The target is a MazF family transcriptional regulator from Ignavibacteriota.

Target sequence: MGAFTSGIVVLIPFPFSDLSQSKVRPALILAETKQNEYVLCQITSKAYSDSQAIEITNEDFQNGGLKKVSYVRTSKLFTGSGELFLSQAGELSNIKFNLIIDQIIQMFSSEKRKS

Starting minibinder sequence: DELIEAQKKLMRLAGDKDLRGSKKFLRASKRFLRLAREDEERNGPLPYDDEGYTEKDSNIEIAFANAELRAMRKAQ

The two are predicted to dock like this:
């Protein structure tokens, strides 16, 4: 199974709440935390008025891509097993991935306690 | 359809606090994922379409991933 690394966009099967269809959802791998366990960001085709969402286009992929302009929801972090991943949709360029990581780091750094 | 029925069972289990993260939930999750992979091999990629996807669905996606991971850890 073993080639999923940070910066890869994976497709995860997701049962929508209406339960009438099976669809896939993309997610960005941010880090592997232990063997076959990952921290991910949600990716959507709409920003949902999320001021922290980062737009990605196919120009931002060094391999593969998504069929739509999409948004990395940097406030929507979650953990998951690699067993969820159906396939790799692509890999972000190092420049774009680093911008996303920098924004996440800044989000946490702004909360650091000073007392 | 076998994939859709597997999805429905999984979502019923995910919605039950007492069964979420259980071995029954894990078996249902594994069956759903296997069927999804087989479907993708036969029919090509499942569609990426988030029309109608809401913040509620975003929360469900996170809860589902967490429950599946927790169930796998218990099954070790």
């Amino acid at each position: 199974m073993g080639a999923f690394t940070s910066g890869i966009v994976v497709l995860i099967p997701f049962p929508f709440s209406d339960l009438s269809q099976s669809k896939v959802r993309p997610a960005l791998i941010l880090a592997e935390t232990k063997q076959n366990e990952y921290v991910l960001c949600q990716i959507t085709s709409k920003a949902y008025s999320d001021s922290q969402a980062i737009e990605i286009t196919n120009e931002d992929f060094q391999n593969g891509g998504l069929k739509k302009v999409s948004y990395v929801r940097t406030s929507k972090l979650f953990t998951g097993s690699g067993e969820l991943f159906l396939s790799q949709a692509g890999e972000l360029s190092n420049i774009k991935f680093n911008l996303i990581i920098d924004q996440i780091i800044q989000m946490f750094s702004s909360e650091k306690r000073k007392s | 359809d076998e994939l859709i029925e597997a999805q429905k069972k999984l979502m019923r289990l995910a919605g039950d606090k007492d069964l979420r993260g259980s071995k029954k939930f894990l078996r249902a999750s594994k069956r759903f994922l296997r069927l999804a992979r087989e479907d993708e091999e036969r029919n090509g990629p499942l569609p990426y379409d988030d029309e109608g996807y809401t913040e509620k669905d975003s929360n469900i996606e996170i809860a589902f991933a967490n429950a599946e991971l927790r169930a796998m850890r218990k099954a070790q």

All structures and effects described here were computed, and none was measured in an experiment.

The first design, N59D in the binder's third helix, left predicted affinity about the same. Asn59 only grazed the target's Lys76, and so did the aspartate. A negative charge near a lysine can look attractive, but no salt bridge formed, and the starting design remained the current lead.

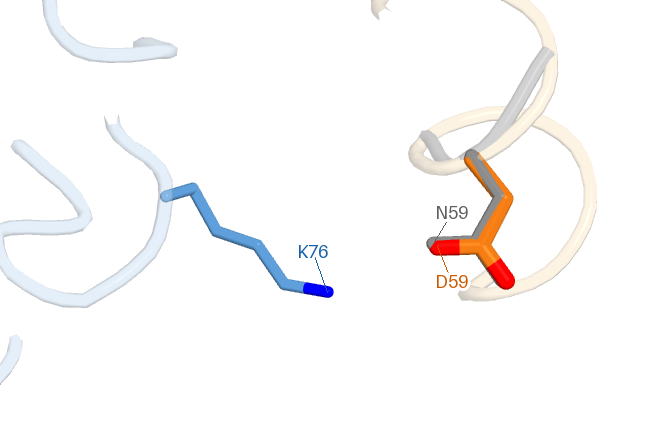
N59D beside the target's Lys76, with the old side chain in gray, the new one in orange and the target in blue. In every panel, a dashed line is a polar contact in that particular model; the description keeps to bonds found in a majority of the models.

S58L, one residue earlier, also made no real difference to predicted binding. Ser58 hydrogen-bonded to the target's Gln42 through both backbone and side chain. Leucine kept the backbone bond and leaned against the target's Tyr48, while the binder's Tyr53 lost some packing and its Glu55 lost a salt bridge. Gains and losses may have cancelled, and serine stayed.

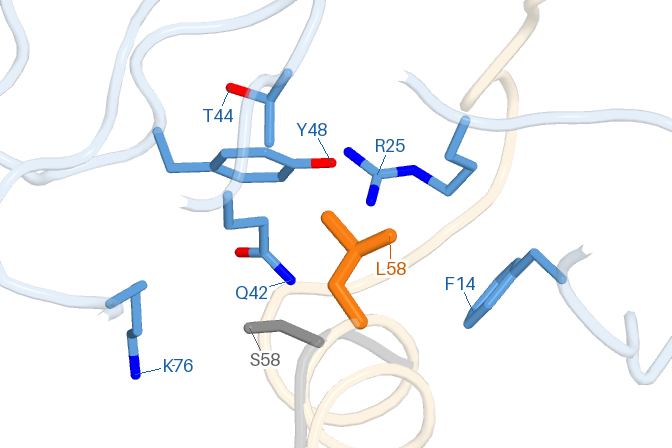
S58L among target residues including Gln42, Tyr48 and Lys76.

With R37N in the second helix, the design was predicted to bind worse. Arg37 had donated hydrogen bonds to the target backbone at Glu83 and Phe85 while lying against Leu86. Asparagine, probably too short to span that gap, retained only a glancing contact with the leucine.

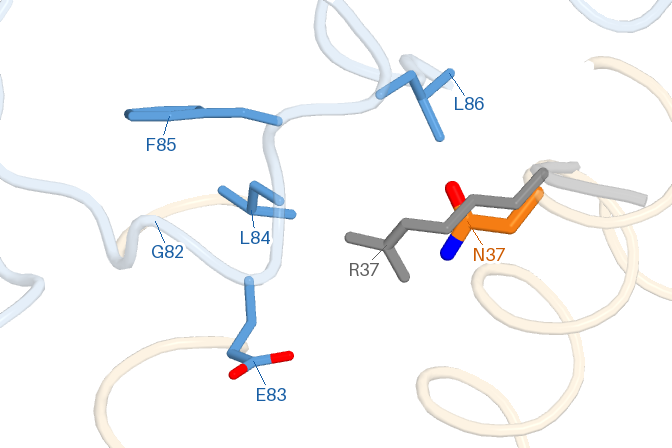
R37N and the target segment from Gly82 to Leu86.

Predicted affinity rose when L33V and E40F were made together in the second helix. Glu40 had scarcely reached the target's Leu86 and Ser87, whereas phenylalanine packed against both. Val33 kept the old leucine's contact with the target's Pro13 but gave up packing against Leu84. Covering a strand leucine with an aromatic ring is a plausible source of the gain, although neither substitution was tested alone. Both were carried forward in the new lead.

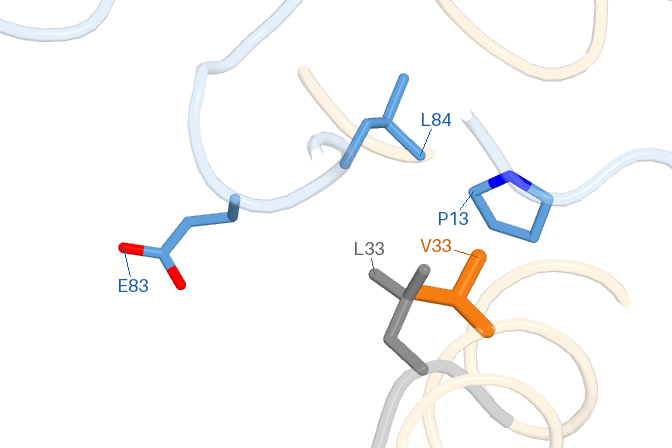
L33V with the target's Pro13, Glu83 and Leu84.

Combining R37Q with M72L in the third helix was predicted to impair binding. Gln37 still rested on the target's Leu86 but, like asparagine, lost the hydrogen bonds to its neighbours' backbone. Leu72 kept methionine's contact with the target's Glu83 and lost Ser81. The result fitted a need for arginine at position 37, though either substitution could have contributed.

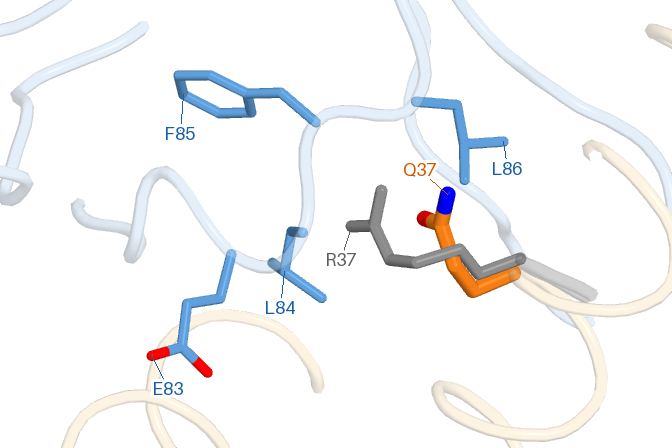
R37Q alongside target residues Glu83 to Leu86.

F32H, in the second helix, was predicted to bind about as well as the current lead and was not kept. Phe32 lay across the target's Pro13, Phe14 and Pro15, and histidine still covered both prolines. Flat rings stack well on proline, which may be why a smaller, more polar ring sufficed.

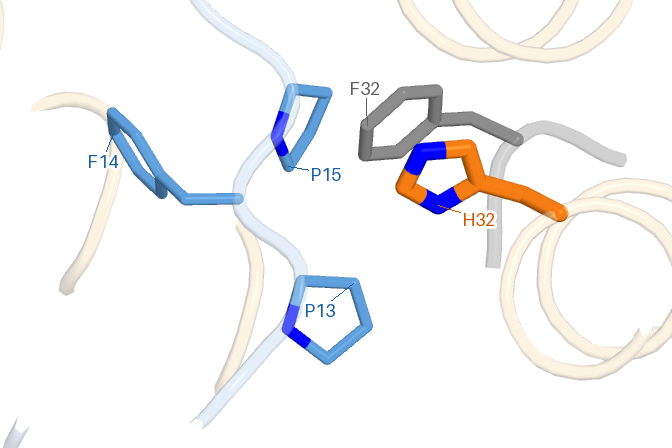
F32H with the target's Pro13, Phe14 and Pro15.

The next design paired F32W with I62Q in the third helix, and predicted affinity fell. Tryptophan touched the same target residues as phenylalanine. Gln62 stayed against the target's Phe78 and added a hydrogen bond to the backbone of Leu77. The contacts did not explain the loss; the larger ring, or the cost of burying an amide in place of isoleucine, might have been responsible.

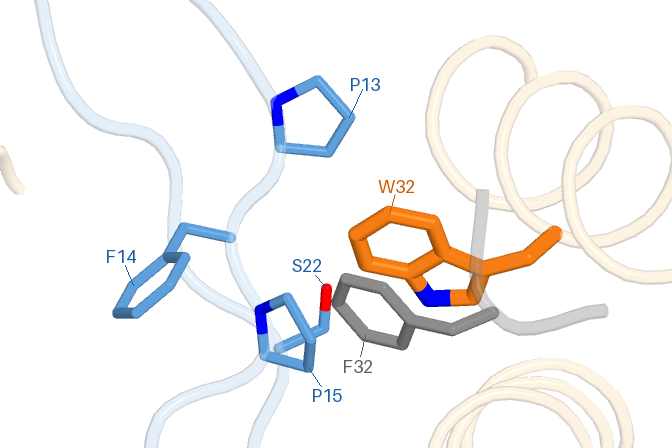
F32W near the target's Pro13, Phe14, Pro15 and Ser22.

A14L, in the first helix, raised predicted affinity sharply and became the current lead. Ala14 had no stable contact with the target, and leucine merely brushed its Pro15, too little to account for the effect. Elsewhere, the binder's Gln7, Met11 and Glu51 gained contacts with the target's Gln21, Leu19 and Lys23, respectively, while the binder's Tyr53 and Asp57 lost some packing. The leucine may have acted indirectly, by changing how the helix sat.

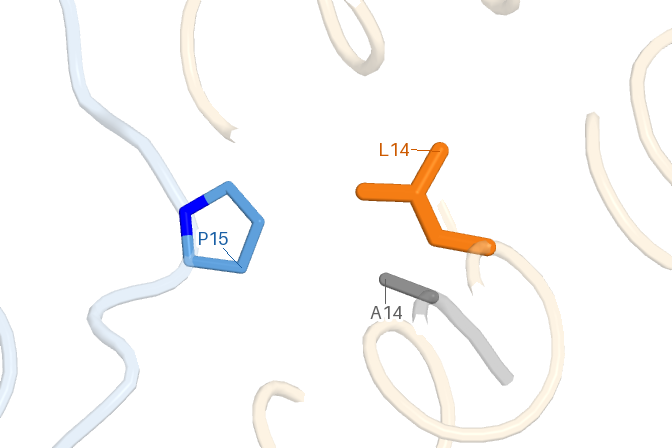
A14L near the target's Pro15, with the old binder superimposed on the new pose.

One turn away, L10F was predicted to bind far worse. Both leucine and phenylalanine rested on the target's Pro15, but the binder's Tyr48, in the loop before the third helix, lost its hold on the target's Leu66 and Ser70. Other contacts shifted too, suggesting that the bulky ring could be accommodated only by moving the binder.

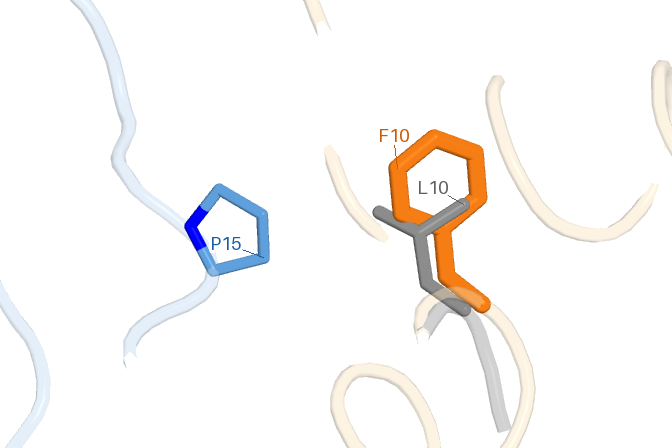
L10F next to the target's Pro15.

Predicted affinity also dropped with Q7F in the same helix. Gln7 had combined packing with hydrogen bonds to the target backbone at Phe16 and Gln21. Phenylalanine found hydrophobic partners in the target's Phe14, Pro15 and Leu19, but could not make those bonds. This target loop apparently favored a side chain able to satisfy its backbone.

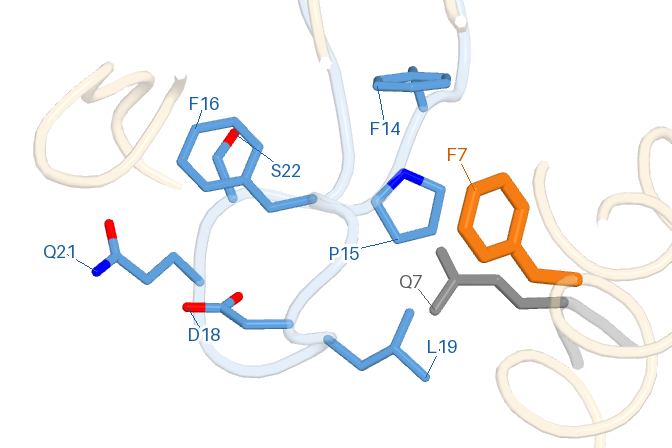
Q7F with target residues including Phe14, Pro15, Phe16, Leu19 and Gln21.

L10I was essentially neutral for predicted binding, and leucine was retained. Isoleucine made the same contact with the target's Pro15. Taken with L10F, this suggested that the position tolerated a change in branching more readily than a large aromatic ring.

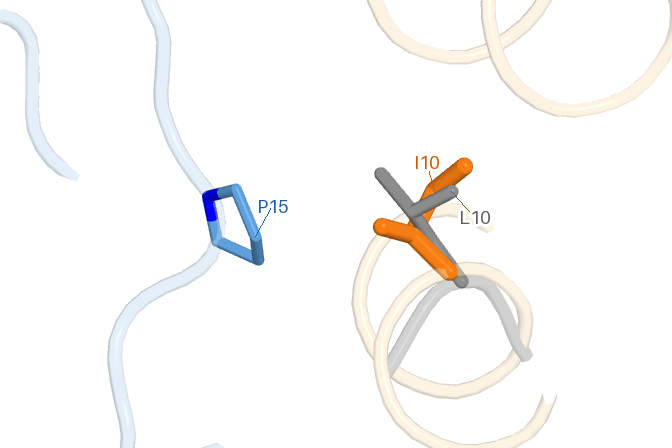
L10I next to the target's Pro15.

The charge reversal E61K, in the third helix, was predicted to impair binding severely. Glu61 had formed a salt bridge with the target's Arg25, hydrogen-bonded to Gln42 and packed against Phe14. Lysine touched all of these but made neither polar interaction, and the binder's Tyr53 also lost its hydrogen bond to that arginine. Replacing the arginine's counter-charge with another positive group was the likely cause.

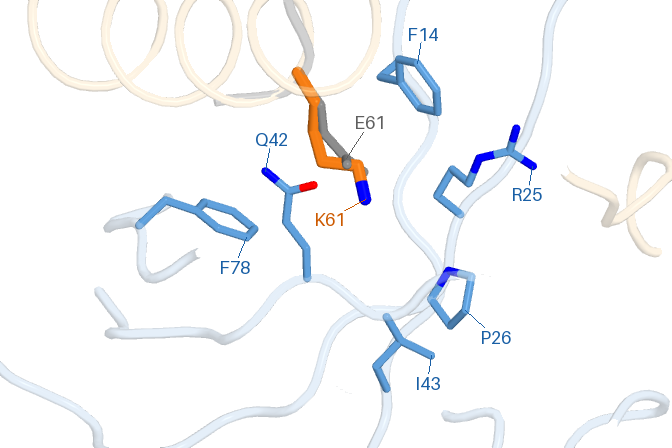
E61K among target residues including Phe14, Arg25 and Gln42.

The V33F design was predicted to bind worse. In the current lead, Val33 only skimmed the target, whereas phenylalanine packed against its Pro13, Leu84, Phe85 and Leu86. Meanwhile the binder's Glu51, Tyr53 and Ile60 each lost a contact, so the extra local packing may have come at the expense of the fit elsewhere.

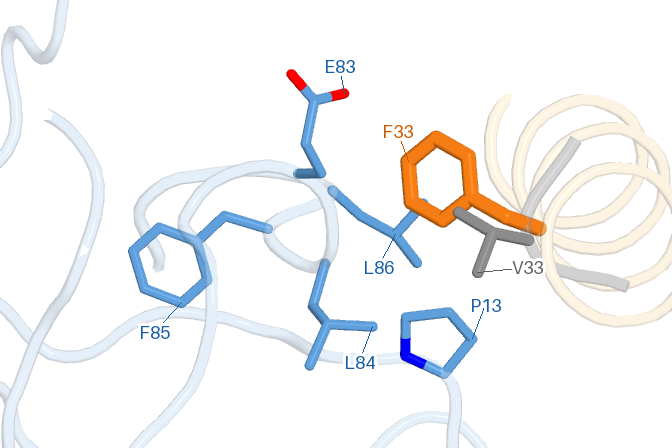
V33F with the target's Pro13 and Glu83 to Leu86.

Making E51K in the loop together with F64L in the third helix lowered predicted affinity. Lys51 lost the backbone hydrogen bond that glutamate had made with the target's Lys23, and brought a like charge near it. Phe64 had spanned the target's Phe14, Pro15 and Leu84, while leucine reached only the proline. Either loss could have mattered.

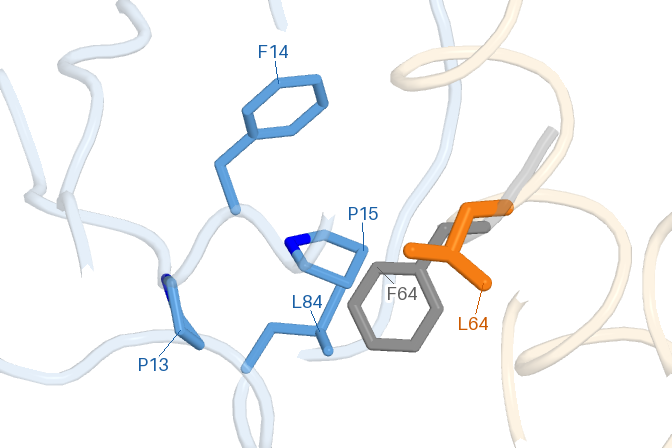
F64L with the target's Pro13, Phe14, Pro15 and Leu84.

Predicted affinity fell steeply for F32M combined with R73A, near the end of the third helix. Methionine kept the target's Pro13 but let go of Phe14 and Pro15. Alanine removed Arg73's salt bridge to the target's Glu37, along with its potentially repulsive approach to Lys34. Because a ring and a charge pair disappeared together, their costs could not be separated.

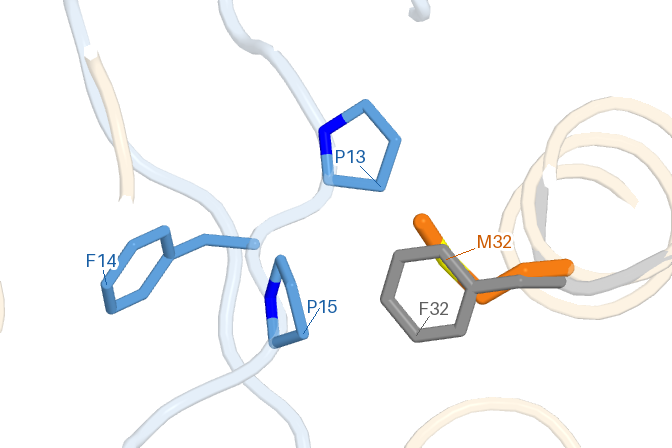
F32M beside the target's Pro13, Phe14 and Pro15.

E68M, in the third helix, was predicted to improve binding and became the current lead. Both side chains lay against the target's Leu84, but methionine offered it a nonpolar partner, probably avoiding the cost of partly desolvating a carboxylate. Along the same helix, the binder's Asp57, Glu61 and Leu69 gained packing with the target's Phe14, Ile12 and Gly80, respectively.

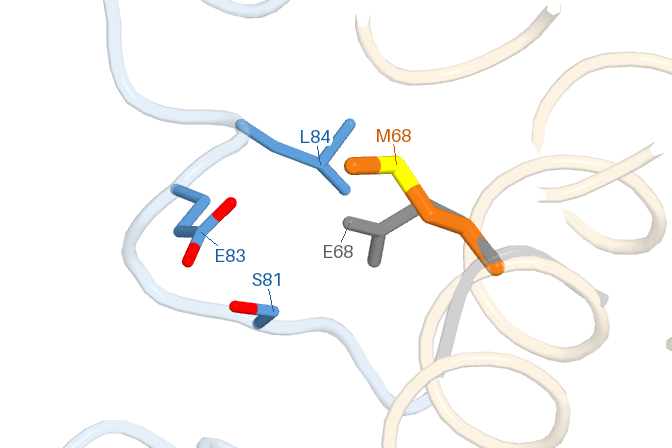
E68M with the target's Ser81, Glu83 and Leu84.

Shortening a loop side chain with E51D left predicted affinity about where it was, so glutamate stayed. The hydrogen bond to the target's Lys23 came from the binder's backbone, and aspartate preserved both that bond and the negative charge.

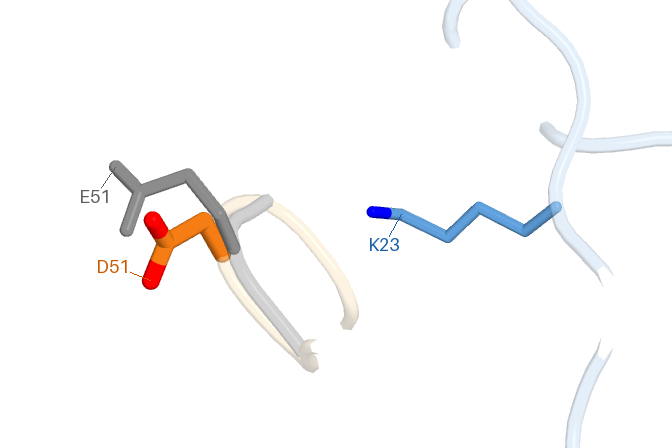
E51D beside the target's Lys23.

The best design overall carried A14L, L33V, E40F and E68M. Its interface was modelled with confidence, and it was predicted to bind far better than the starting design.

Final sequence: DELIEAQKKLMRLLGDKDLRGSKKFLRASKRFVRLAREDFERNGPLPYDDEGYTEKDSNIEIAFANAMLRAMRKAQ

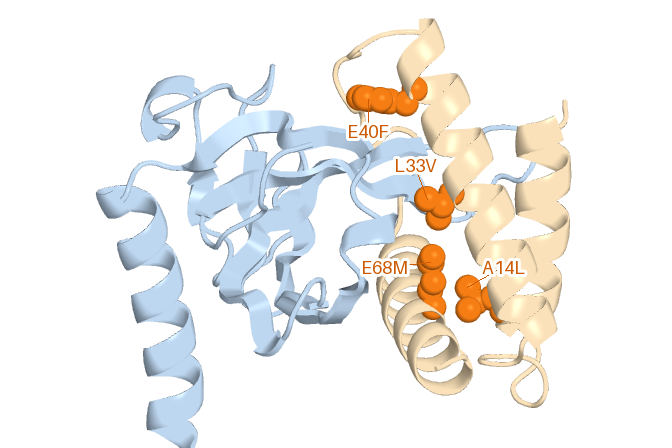
The whole final complex, with the target in pale blue, the binder in pale orange and the substituted side chains as orange spheres.

For this target, the predictions favored nonpolar cover over two patches, Pro13 to Pro15 and Leu84 to Leu86. On the binder, that meant an aliphatic residue at position 10, leucine at 14, a phenylalanine or histidine ring at 32, and methionine at 68. Phe40 and Phe64 suited the same pattern, though the evidence for them came from paired substitutions.

Around those patches, the predictions favored keeping specific polar groups on the binder: Gln7 and Arg37 to bond with the target's backbone, and Glu61 opposite its Arg25. The binder's Arg73 also paired with the target's Glu37, and its Tyr48, Asp49, Asp50, Tyr53 and Glu55 made further polar contacts, but none of these was tested alone. The changes to avoid, by these predictions, were phenylalanine at positions 7, 10 or 33, a shorter side chain at 37 and a positive charge at 61.